# Recognition of a bacterial UPF0033 protein by an antibody Fv

The target was a bacterial UPF0033 domain-containing protein, possibly represented here by just one domain.

Target sequence: MSEFNQELDATGLNCPLPILRCKKAMNGMEVGEVIKVIATDPGAVKDFEAYCNQTGHELLSSGEEDGKFAFLIKKN

Starting Fv: VH: QVQLKESGPGLVAPSQSLSITCTVSGFDLKKRDVNWVRQPPEKGLEWLGMIYSETGTEYNSALKSRLSITKDNSKSQVFLKMNSLQTDDTARYYCAMGDSNGTLDYWGQGTLVTVSA VL: NIMMTQSPSSLAVSAGEKVTMSCKSSQSLTFLGFIKRFLAWYQQKPGQSPKLLIYWASNRDSGVPDRFTGSGSGTDFTLTINSVQTEDLAVYYCHQVMESSTFGGGTKLEIK

Co-folded model of the target and the binder:
Amino acid sequence: MSEFNQELDATGLNCPLPILRCKKAMNGMEVGEVIKVIATDPGAVKDFEAYCNQTGHELLSSGEEDGKFAFLIKKN
Amino acid sequence: QVQLKESGPGLVAPSQSLSITCTVSGFDLKKRDVNWVRQPPEKGLEWLGMIYSETGTEYNSALKSRLSITKDNSKSQVFLKMNSLQTDDTARYYCAMGDSNGTLDYWGQGTLVTVSA
Amino acid sequence: NIMMTQSPSSLAVSAGEKVTMSCKSSQSLTFLGFIKRFLAWYQQKPGQSPKLLIYWASNRDSGVPDRFTGSGSGTDFTLTINSVQTEDLAVYYCHQVMESSTFGGGTKLEIK
Repeated sequence: MSEFNQELDATGLNCPLPILRCKKAMNGMEVGEVIKVIATDPGAVKDFEAYCNQTGHELLSSGEEDGKFAFLIKKN
Repeated sequence: QVQLKESGPGLVAPSQSLSITCTVSGFDLKKRDVNWVRQPPEKGLEWLGMIYSETGTEYNSALKSRLSITKDNSKSQVFLKMNSLQTDDTARYYCAMGDSNGTLDYWGQGTLVTVSA
Repeated sequence: NIMMTQSPSSLAVSAGEKVTMSCKSSQSLTFLGFIKRFLAWYQQKPGQSPKLLIYWASNRDSGVPDRFTGSGSGTDFTLTINSVQTEDLAVYYCHQVMESSTFGGGTKLEIK
């Protein structure tokens, strides 16, 4: 599942700023849409897991991509 | 050697528009946010807005209808436009770089804008 | 929008004394239960641009002397200068970066 509707470049930001930016971006998305987030702070892995658990959004994937951390999140 | 420098008109008549240019060096506008902050004489700091390293802007809600922030990444310039100036818009206008923590760690020297008939 | 209230508006102390100043926000500056608090402190000496002192409420920026200590959580934050030096004459601003970024009104510190 590499398809996404929105992309957020959160590289160079320290946690938890990537989560804050992601929440702001998702407010403009429809239910069922997917956002791809790229981050460089390794703390983002744990933070996006917590974000999705707390909000009910679905974390479709979490992994490394070109030395960065990549997440796919579906808005529920 | 991060540097920011504001360049503005100095004097503006009421009801006119303000345009200020922030020229940056020592960092890439595609990698750092730039913020605008003003300070009236003998008064405190007021955040005006910011332009993200990626696409997007955020504005002070009280001023949003009068503000526009744009940039030219290739020229290392950020532009502030403010419409419908009044005398209480007289202030020193700063640009500042946003860091990885969302704080403003490098500031320009600011440029004074006086709004007077 | 998050309002920031600083107190006192001004104070004067002798060199070597301890100073405490307050910053209060209208909403919690902790995002979704994460530990970090979206609050910073800035120092502005006469005739100068503001300088970052403290980020995430309690972390000193590089080169900031140990006498500066930030503390607090939720809506109540404090900047403390344990032994004020003459060069600390400035206005101090708190700043929230959580939502539409807001500065407090400032606390002016004078040295007797």

The site comprised a loop from Gly12 to Pro16, the adjoining strand, and helical surfaces carrying nonpolar residues (Leu17, Ile19, Leu20), charged residues (Arg21, Lys23, Lys24, Asp47) and Tyr51. Binder residues are marked VH or VL throughout, and unmarked residues belong to the target. Numbering is sequential along each chain and follows no antibody scheme.

Every structure and binding outcome was computed, and none was measured. A script made each variant from the best design so far, called the reference, which was initially the starting Fv.

## 1. VL position 34

The first substitution was VL phenylalanine 34 to methionine, replacing a CDR-L1 ring that lay against Pro16, Ile19 and Asp47. It could be thought of as neutral for predicted binding, and was not kept. Methionine reached the same residues, suggesting that a flexible nonpolar chain could stand in for the ring.

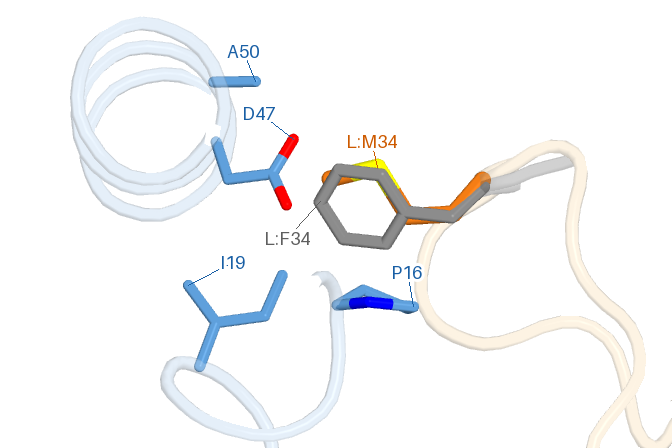
VL phenylalanine 34 (gray) to methionine (orange), with target Pro16, Ile19, Asp47 and Ala50 in blue. The close-ups each come from a single predicted structure, whose polar contacts are dashed; the text goes by what most predictions agree on, which may be fewer bonds.

## 2. VH position 33

Changing VH aspartate 33 to asparagine neutralized a CDR-H1 residue that had formed a salt bridge with Arg21. The predicted effect on binding was entered as strongly unfavorable. No reliable bound arrangement emerged. Because asparagine is almost the same size as aspartate, the missing negative charge was the likely cause.

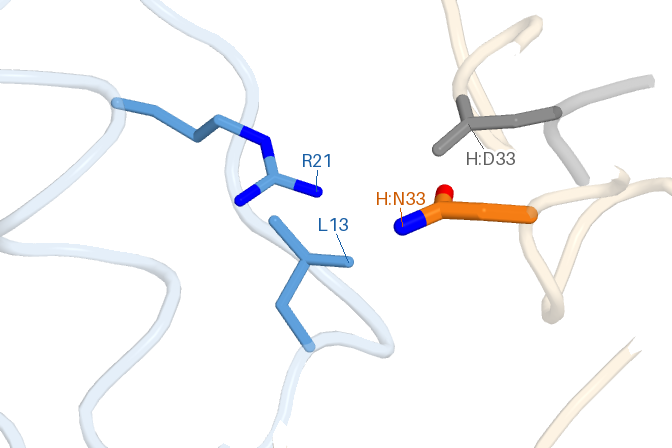
VH aspartate 33 to asparagine, with target Leu13 and Arg21.

## 3. VL position 36

VL lysine 36 to glutamate reversed the charge of a CDR-L1 residue that had hydrogen-bonded to the Cys15 backbone and rested on Pro16. Relative to the reference, this made the modelled interaction much weaker. The Fv could not be placed with confidence. A carboxylate may have been poorly tolerated near the loop's backbone carbonyls.

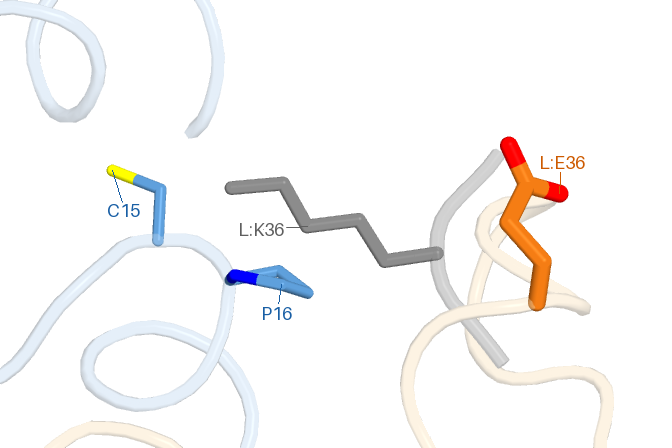
VL lysine 36 to glutamate, laid onto the reference pose, with target Cys15 and Pro16.

## 4. VH positions 52 and 101, VL position 31

This variant combined VH tyrosine 52 to arginine, VH asparagine 101 to phenylalanine and VL phenylalanine 31 to tyrosine. The original tyrosine had leaned on Arg21, the asparagine had hydrogen-bonded to Asn14, and the phenylalanine had covered Ile19, Leu20 and Lys23. The set amounted to a large downgrade in predicted binding. Its contacts were uncertain. Repulsion from Arg21 or loss of the Asn14 bond could have contributed, but neither was isolated.

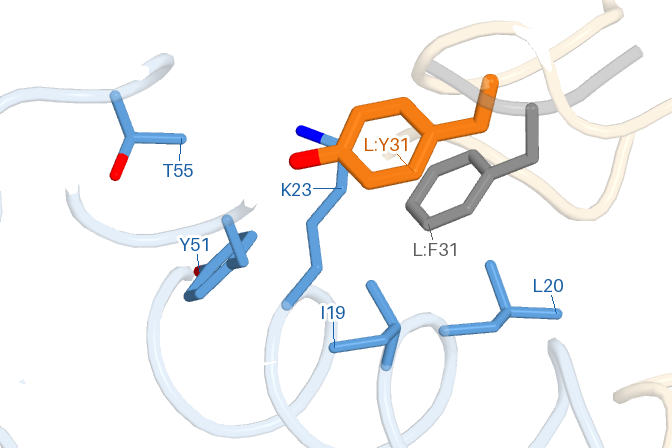
VL phenylalanine 31 to tyrosine, with target Ile19, Leu20, Lys23, Tyr51 and Thr55.

## 5. VL position 31

VL phenylalanine 31 to glutamine put an amide in place of the CDR-L1 ring covering Ile19, Leu20 and Lys23. The computed interaction was about as strong as that of the reference, which was retained. Glutamine touched only Leu20, and VL Lys36 and VL Trp56 lost their loop contacts. VL Leu32, however, gained packing against Ile19, Asp47 and Ala50, which may have compensated.

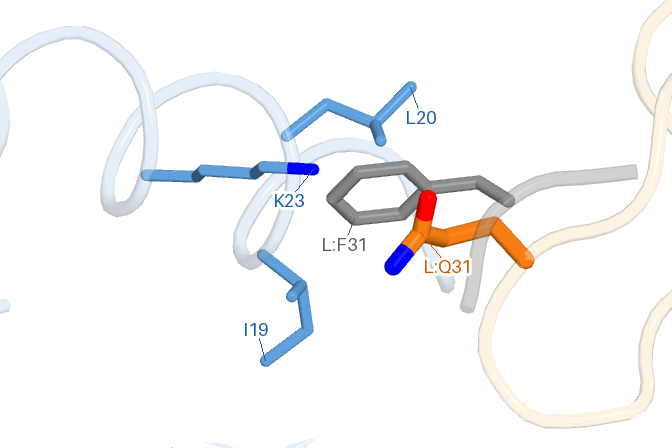
VL phenylalanine 31 to glutamine, with target Ile19, Leu20 and Lys23.

## 6. VH positions 101 and 102, VL position 31

VH asparagine 101 to arginine and VH glycine 102 to alanine accompanied VL phenylalanine 31 to tyrosine. The old residues had, respectively, bonded to Asn14, grazed Leu17, and covered Ile19, Leu20 and Lys23. The combination could be read as a major downgrade to expected binding. No dependable complex was obtained. Crowding in CDR-H3 was plausible, although the tyrosine could also have contributed.

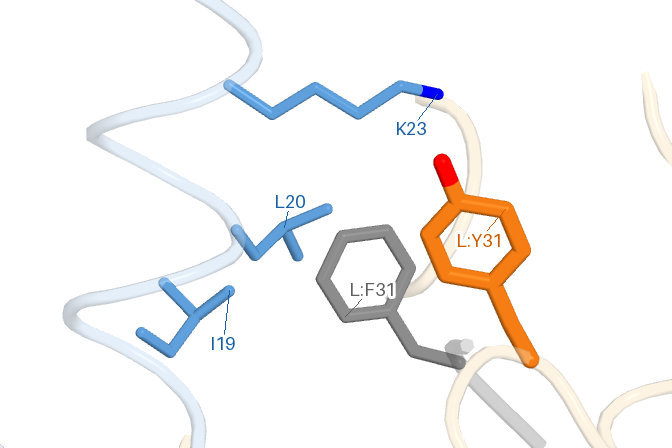
VL phenylalanine 31 to tyrosine, laid onto the reference pose, with target Ile19, Leu20 and Lys23.

## 7. VL position 98

VL methionine 98 to glutamate altered a CDR-L3 residue that only brushed Leu20 and Lys24. The predicted effect on binding was essentially null, and the reference stood. Glutamate remained equally peripheral, while VL Lys36 lost its bond to Cys15. No salt bridge formed with Lys24, which probably explained why the added charge earned nothing.

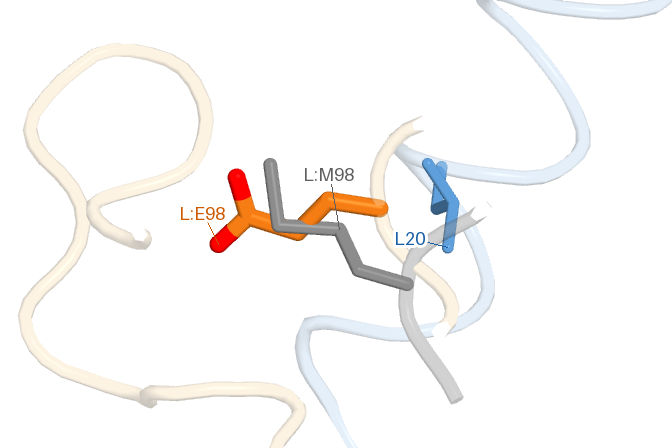
VL methionine 98 to glutamate, with target Leu20.

## 8. VH positions 33 and 54, VL position 36

The substitutions were VH aspartate 33 to alanine, VH glutamate 54 to tryptophan and VL lysine 36 to arginine. The aspartate had paired with Arg21, the glutamate had skimmed Leu8, Asp9 and Arg21, and the lysine had met Cys15 and Pro16. Relative to the reference, the predicted interaction became weaker. The binding geometry was unresolved. Removal of the salt bridge was a likely contributor, given variant 2.

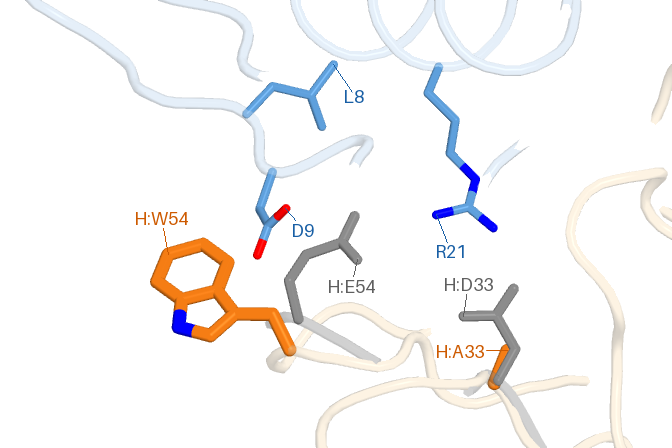
VH glutamate 54 to tryptophan and VH aspartate 33 to alanine, laid onto the reference pose, with target Leu8, Asp9 and Arg21.

## 9. VH position 101

VH asparagine 101 to serine shortened the CDR-H3 residue hydrogen-bonded to Asn14. This counted as a severe downgrade to modelled binding. The variant had no trustworthy placement on the target. Polarity alone was apparently insufficient, perhaps because serine lacked the reach and bonding geometry of the amide.

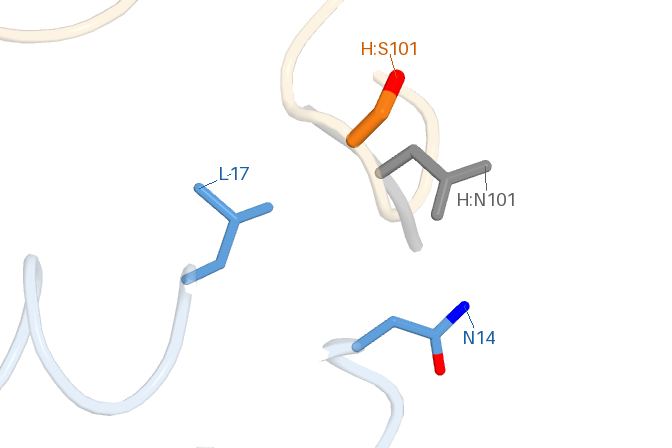
VH asparagine 101 to serine, with target Asn14 and Leu17.

## 10. VH positions 58 and 102, VL position 98

VH glutamate 58 to tryptophan came with VH glycine 102 to valine and VL methionine 98 to valine. The glutamate had formed a salt bridge with Lys24, the glycine had grazed Leu17, and the methionine had brushed Leu20 and Lys24. Their joint effect on computed binding was highly unfavorable. New contacts could not be assigned. A lost charge pair and added bulk in CDR-H3 were both possible causes.

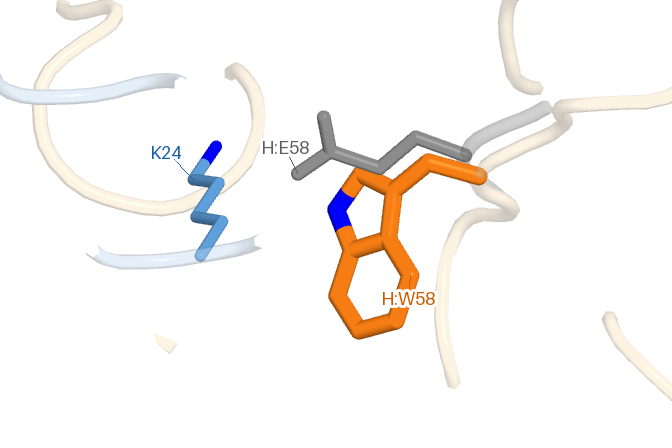
VH glutamate 58 to tryptophan, laid onto the reference pose, with target Lys24.

## 11. VH position 33, VL positions 56 and 98

This variant carried VH aspartate 33 to valine, VL tryptophan 56 to phenylalanine and VL methionine 98 to leucine. The aspartate had paired with Arg21, the CDR-L2 tryptophan had rested on Asn14, and the methionine had brushed Leu20 and Lys24. Against the reference, the expected interaction was far weaker. No convincing pose was found. Loss of the acid facing Arg21 may have sufficed, masking the effects of the other substitutions.

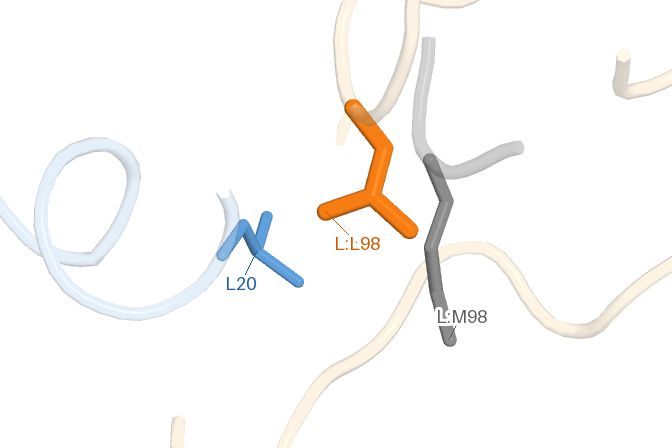
VL methionine 98 to leucine, with target Leu20.

## 12. VL position 34

VL phenylalanine 34 to leucine replaced the ring lying against Pro16, Ile19 and Asp47. It could be regarded as neutral for predicted binding, and was not adopted. Leucine kept only the Pro16 contact. Together with variant 1, this suggested that nonpolar cover for the proline was enough here.

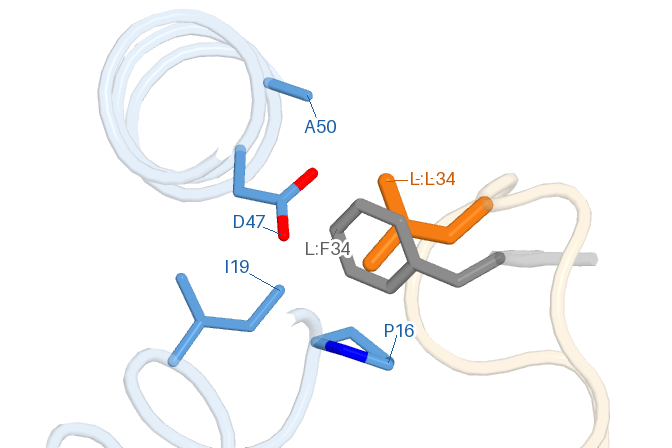
VL phenylalanine 34 to leucine, with target Pro16, Ile19, Asp47 and Ala50.

## 13. VL position 98

VL methionine 98 to leucine was made alone, at the residue marginally touching Leu20 and Lys24. Its predicted effect on binding was strongly favorable, and the variant became the reference. Leucine settled against Leu20. VL Phe31 gained contact with Pro16 and Tyr51, and VL Leu32 with Ile19, while VL Lys36 released Cys15 and Pro16. The branched, less flexible side chain probably fitted the nonpolar helix face better. The loss in variant 11 therefore likely came from its other substitutions.

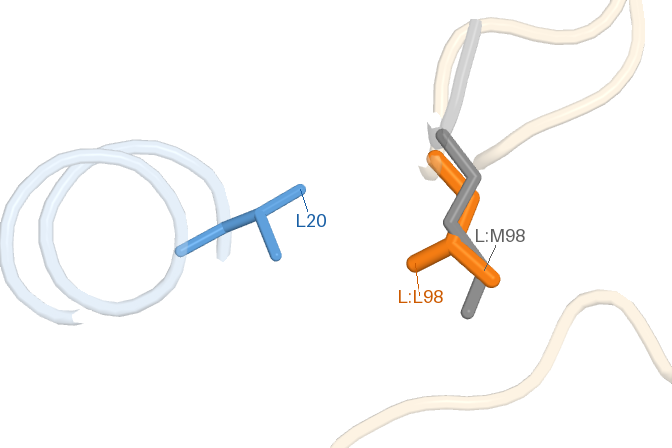
VL methionine 98 to leucine, with target Leu20.

## 14. VH positions 52 and 99, VL position 38

VH tyrosine 52 to arginine was joined by VH aspartate 99 to glutamate and VL phenylalanine 38 to tyrosine. In the new reference, these residues had respectively leaned on Arg21, skimmed Leu13 and touched Pro16. Relative to that design, the modelled interaction became much weaker.

VH Arg52 lay against the like-charged Arg21, VH Glu99 grazed Leu17, and VL Tyr38 met Pro16 and Leu20. VH Ser100 gained contacts with Asn14 but lost its Gly12 bond, and VH Asn101 lost its Asn14 bond. Charge repulsion and disturbed loop recognition may both have contributed.

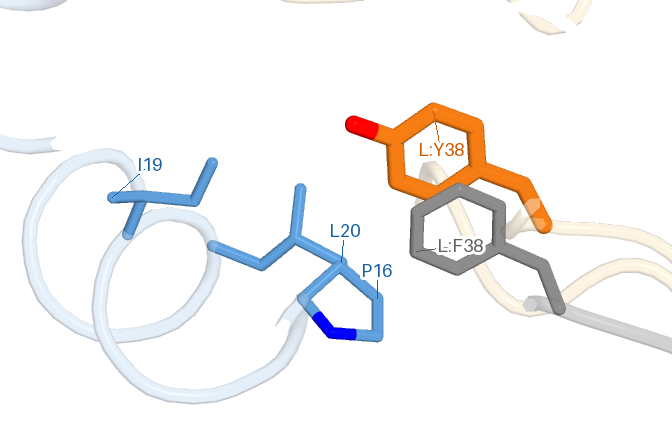
VL phenylalanine 38 to tyrosine, with target Pro16, Ile19 and Leu20.

## 15. VH position 50, VL positions 32 and 37

The substitutions were VH methionine 50 to serine, VL leucine 32 to serine and VL arginine 37 to leucine. The methionine had just reached Arg21, the leucine had covered Ile19, Asp47 and Tyr51, and the arginine had bonded to the Cys15 backbone and touched Pro16. Together they represented a large downgrade to predicted binding.

VL Ser32 hydrogen-bonded to Gln54, the other new residues made no persistent contact, and VL Lys36 took over the Cys15 bond. The new polar contacts seemingly could not repay the lost packing.

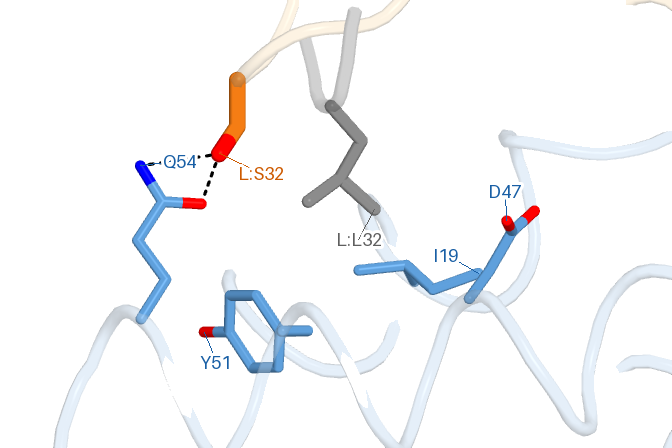
VL leucine 32 to serine, with target Ile19, Asp47, Tyr51 and Gln54.

## 16. VH position 52

VH tyrosine 52 to aspartate exchanged the CDR-H2 ring resting on Arg21 for a short acid. The computed effect on binding was entered as strongly unfavorable. The complex could not be modelled reliably. Although aspartate complemented the arginine's charge, the position probably needed a broad surface against which that side chain could lie.

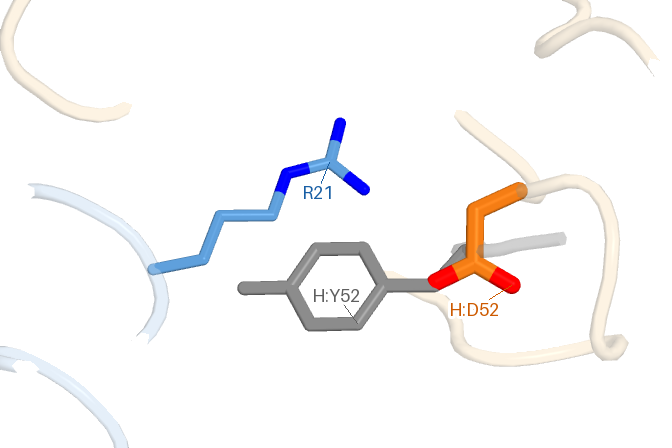
VH tyrosine 52 to aspartate, with target Arg21.

## 17. VH position 102

VH glycine 102 to lysine added a long, charged side chain where CDR-H3 grazed Leu17. Relative to the reference, this made the predicted interaction far weaker. Lysine also scarcely reached Leu17. VL packing shifted, and the bonds from VH Ser100 to Gly12 and VH Asn101 to Asn14 disappeared. Glycine may have permitted the loop shape that aligned those neighbors.

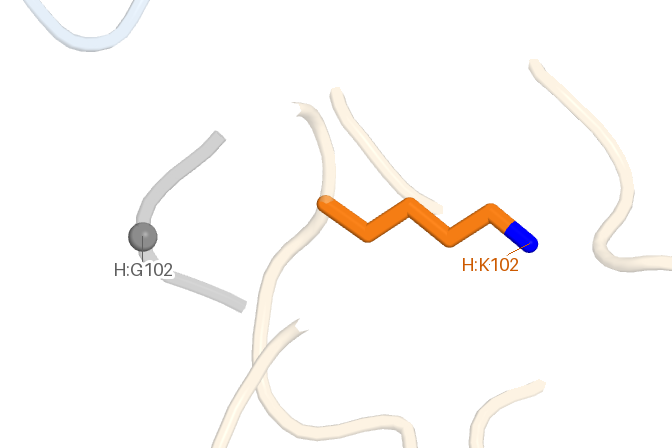
VH glycine 102 to lysine, with the reference binder laid onto the new pose and no target residue near enough to draw.

## 18. VH positions 52 and 54, VL position 37

This variant combined VH tyrosine 52 to tryptophan, VH glutamate 54 to aspartate and VL arginine 37 to lysine. The tyrosine had rested on Arg21, the glutamate had skimmed Asp9, and the arginine had engaged Cys15 and Pro16. The set could be thought of as an upgrade to predicted binding, and it became the reference.

VH Trp52 spanned Leu8, Arg21 and Lys24, while VH Asp54 touched Asp9 and hydrogen-bonded to its backbone. VL Lys37 made no lasting contact, but VL Lys36 regained Cys15 and Pro16. VL Phe38 reached Leu17, whereas VL Phe31 and VL Leu32 gave up some packing. The larger ring and new backbone bond plausibly helped, though no substitution could be credited alone.

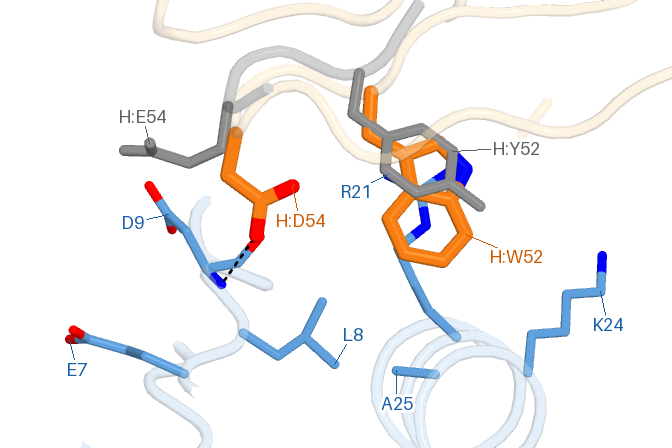
VH tyrosine 52 to tryptophan and VH glutamate 54 to aspartate, with target residues including Leu8, Asp9, Arg21 and Lys24.

## The final design and what the predictions favored

Variant 18 was the best design overall, with predicted binding far better than that of the starting Fv. It carried VL Leu98 from variant 13, together with VH Trp52, VH Asp54 and VL Lys37.

Final Fv: VH: QVQLKESGPGLVAPSQSLSITCTVSGFDLKKRDVNWVRQPPEKGLEWLGMIWSDTGTEYNSALKSRLSITKDNSKSQVFLKMNSLQTDDTARYYCAMGDSNGTLDYWGQGTLVTVSA VL: NIMMTQSPSSLAVSAGEKVTMSCKSSQSLTFLGFIKKFLAWYQQKPGQSPKLLIYWASNRDSGVPDRFTGSGSGTDFTLTINSVQTEDLAVYYCHQVLESSTFGGGTKLEIK

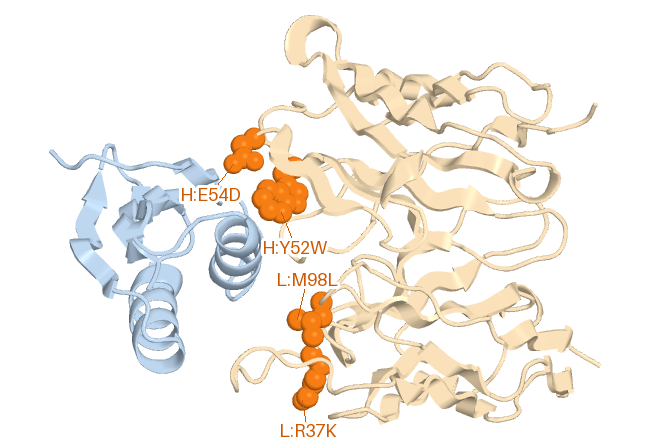
The final complex, with the target pale blue, the binder pale orange and side chains differing from the start as orange spheres.

Around Arg21 and Lys24, the predictions favored both charge pairing and aromatic packing: aspartate at VH 33 and a broad ring at VH 52. VH Glu58 paired with Lys24 and VH Asp54 bonded to the Asp9 backbone, although neither position was varied alone. The final model also linked VL Glu99 to Lys23 and VH Arg32 to the Gly12 backbone, at positions that went untested.

At the target loop, the predictions favored precise hydrogen bonding through VH Ser100 and VH Asn101, with glycine retained at VH 102. Over the nonpolar patch from Pro16 to Leu20, they favored leucine at VL 98, alongside the nonpolar residues at VL 31, 32, 34 and 38. This surface allowed some latitude, accepting methionine or leucine at VL 34 and glutamine at VL 31.

The changes to avoid, by these predictions, were neutralizing VH 33, replacing the ring at VH 52 with a charged side chain, removing the amide at VH 101, enlarging VH 102 and placing an acid at VL 36.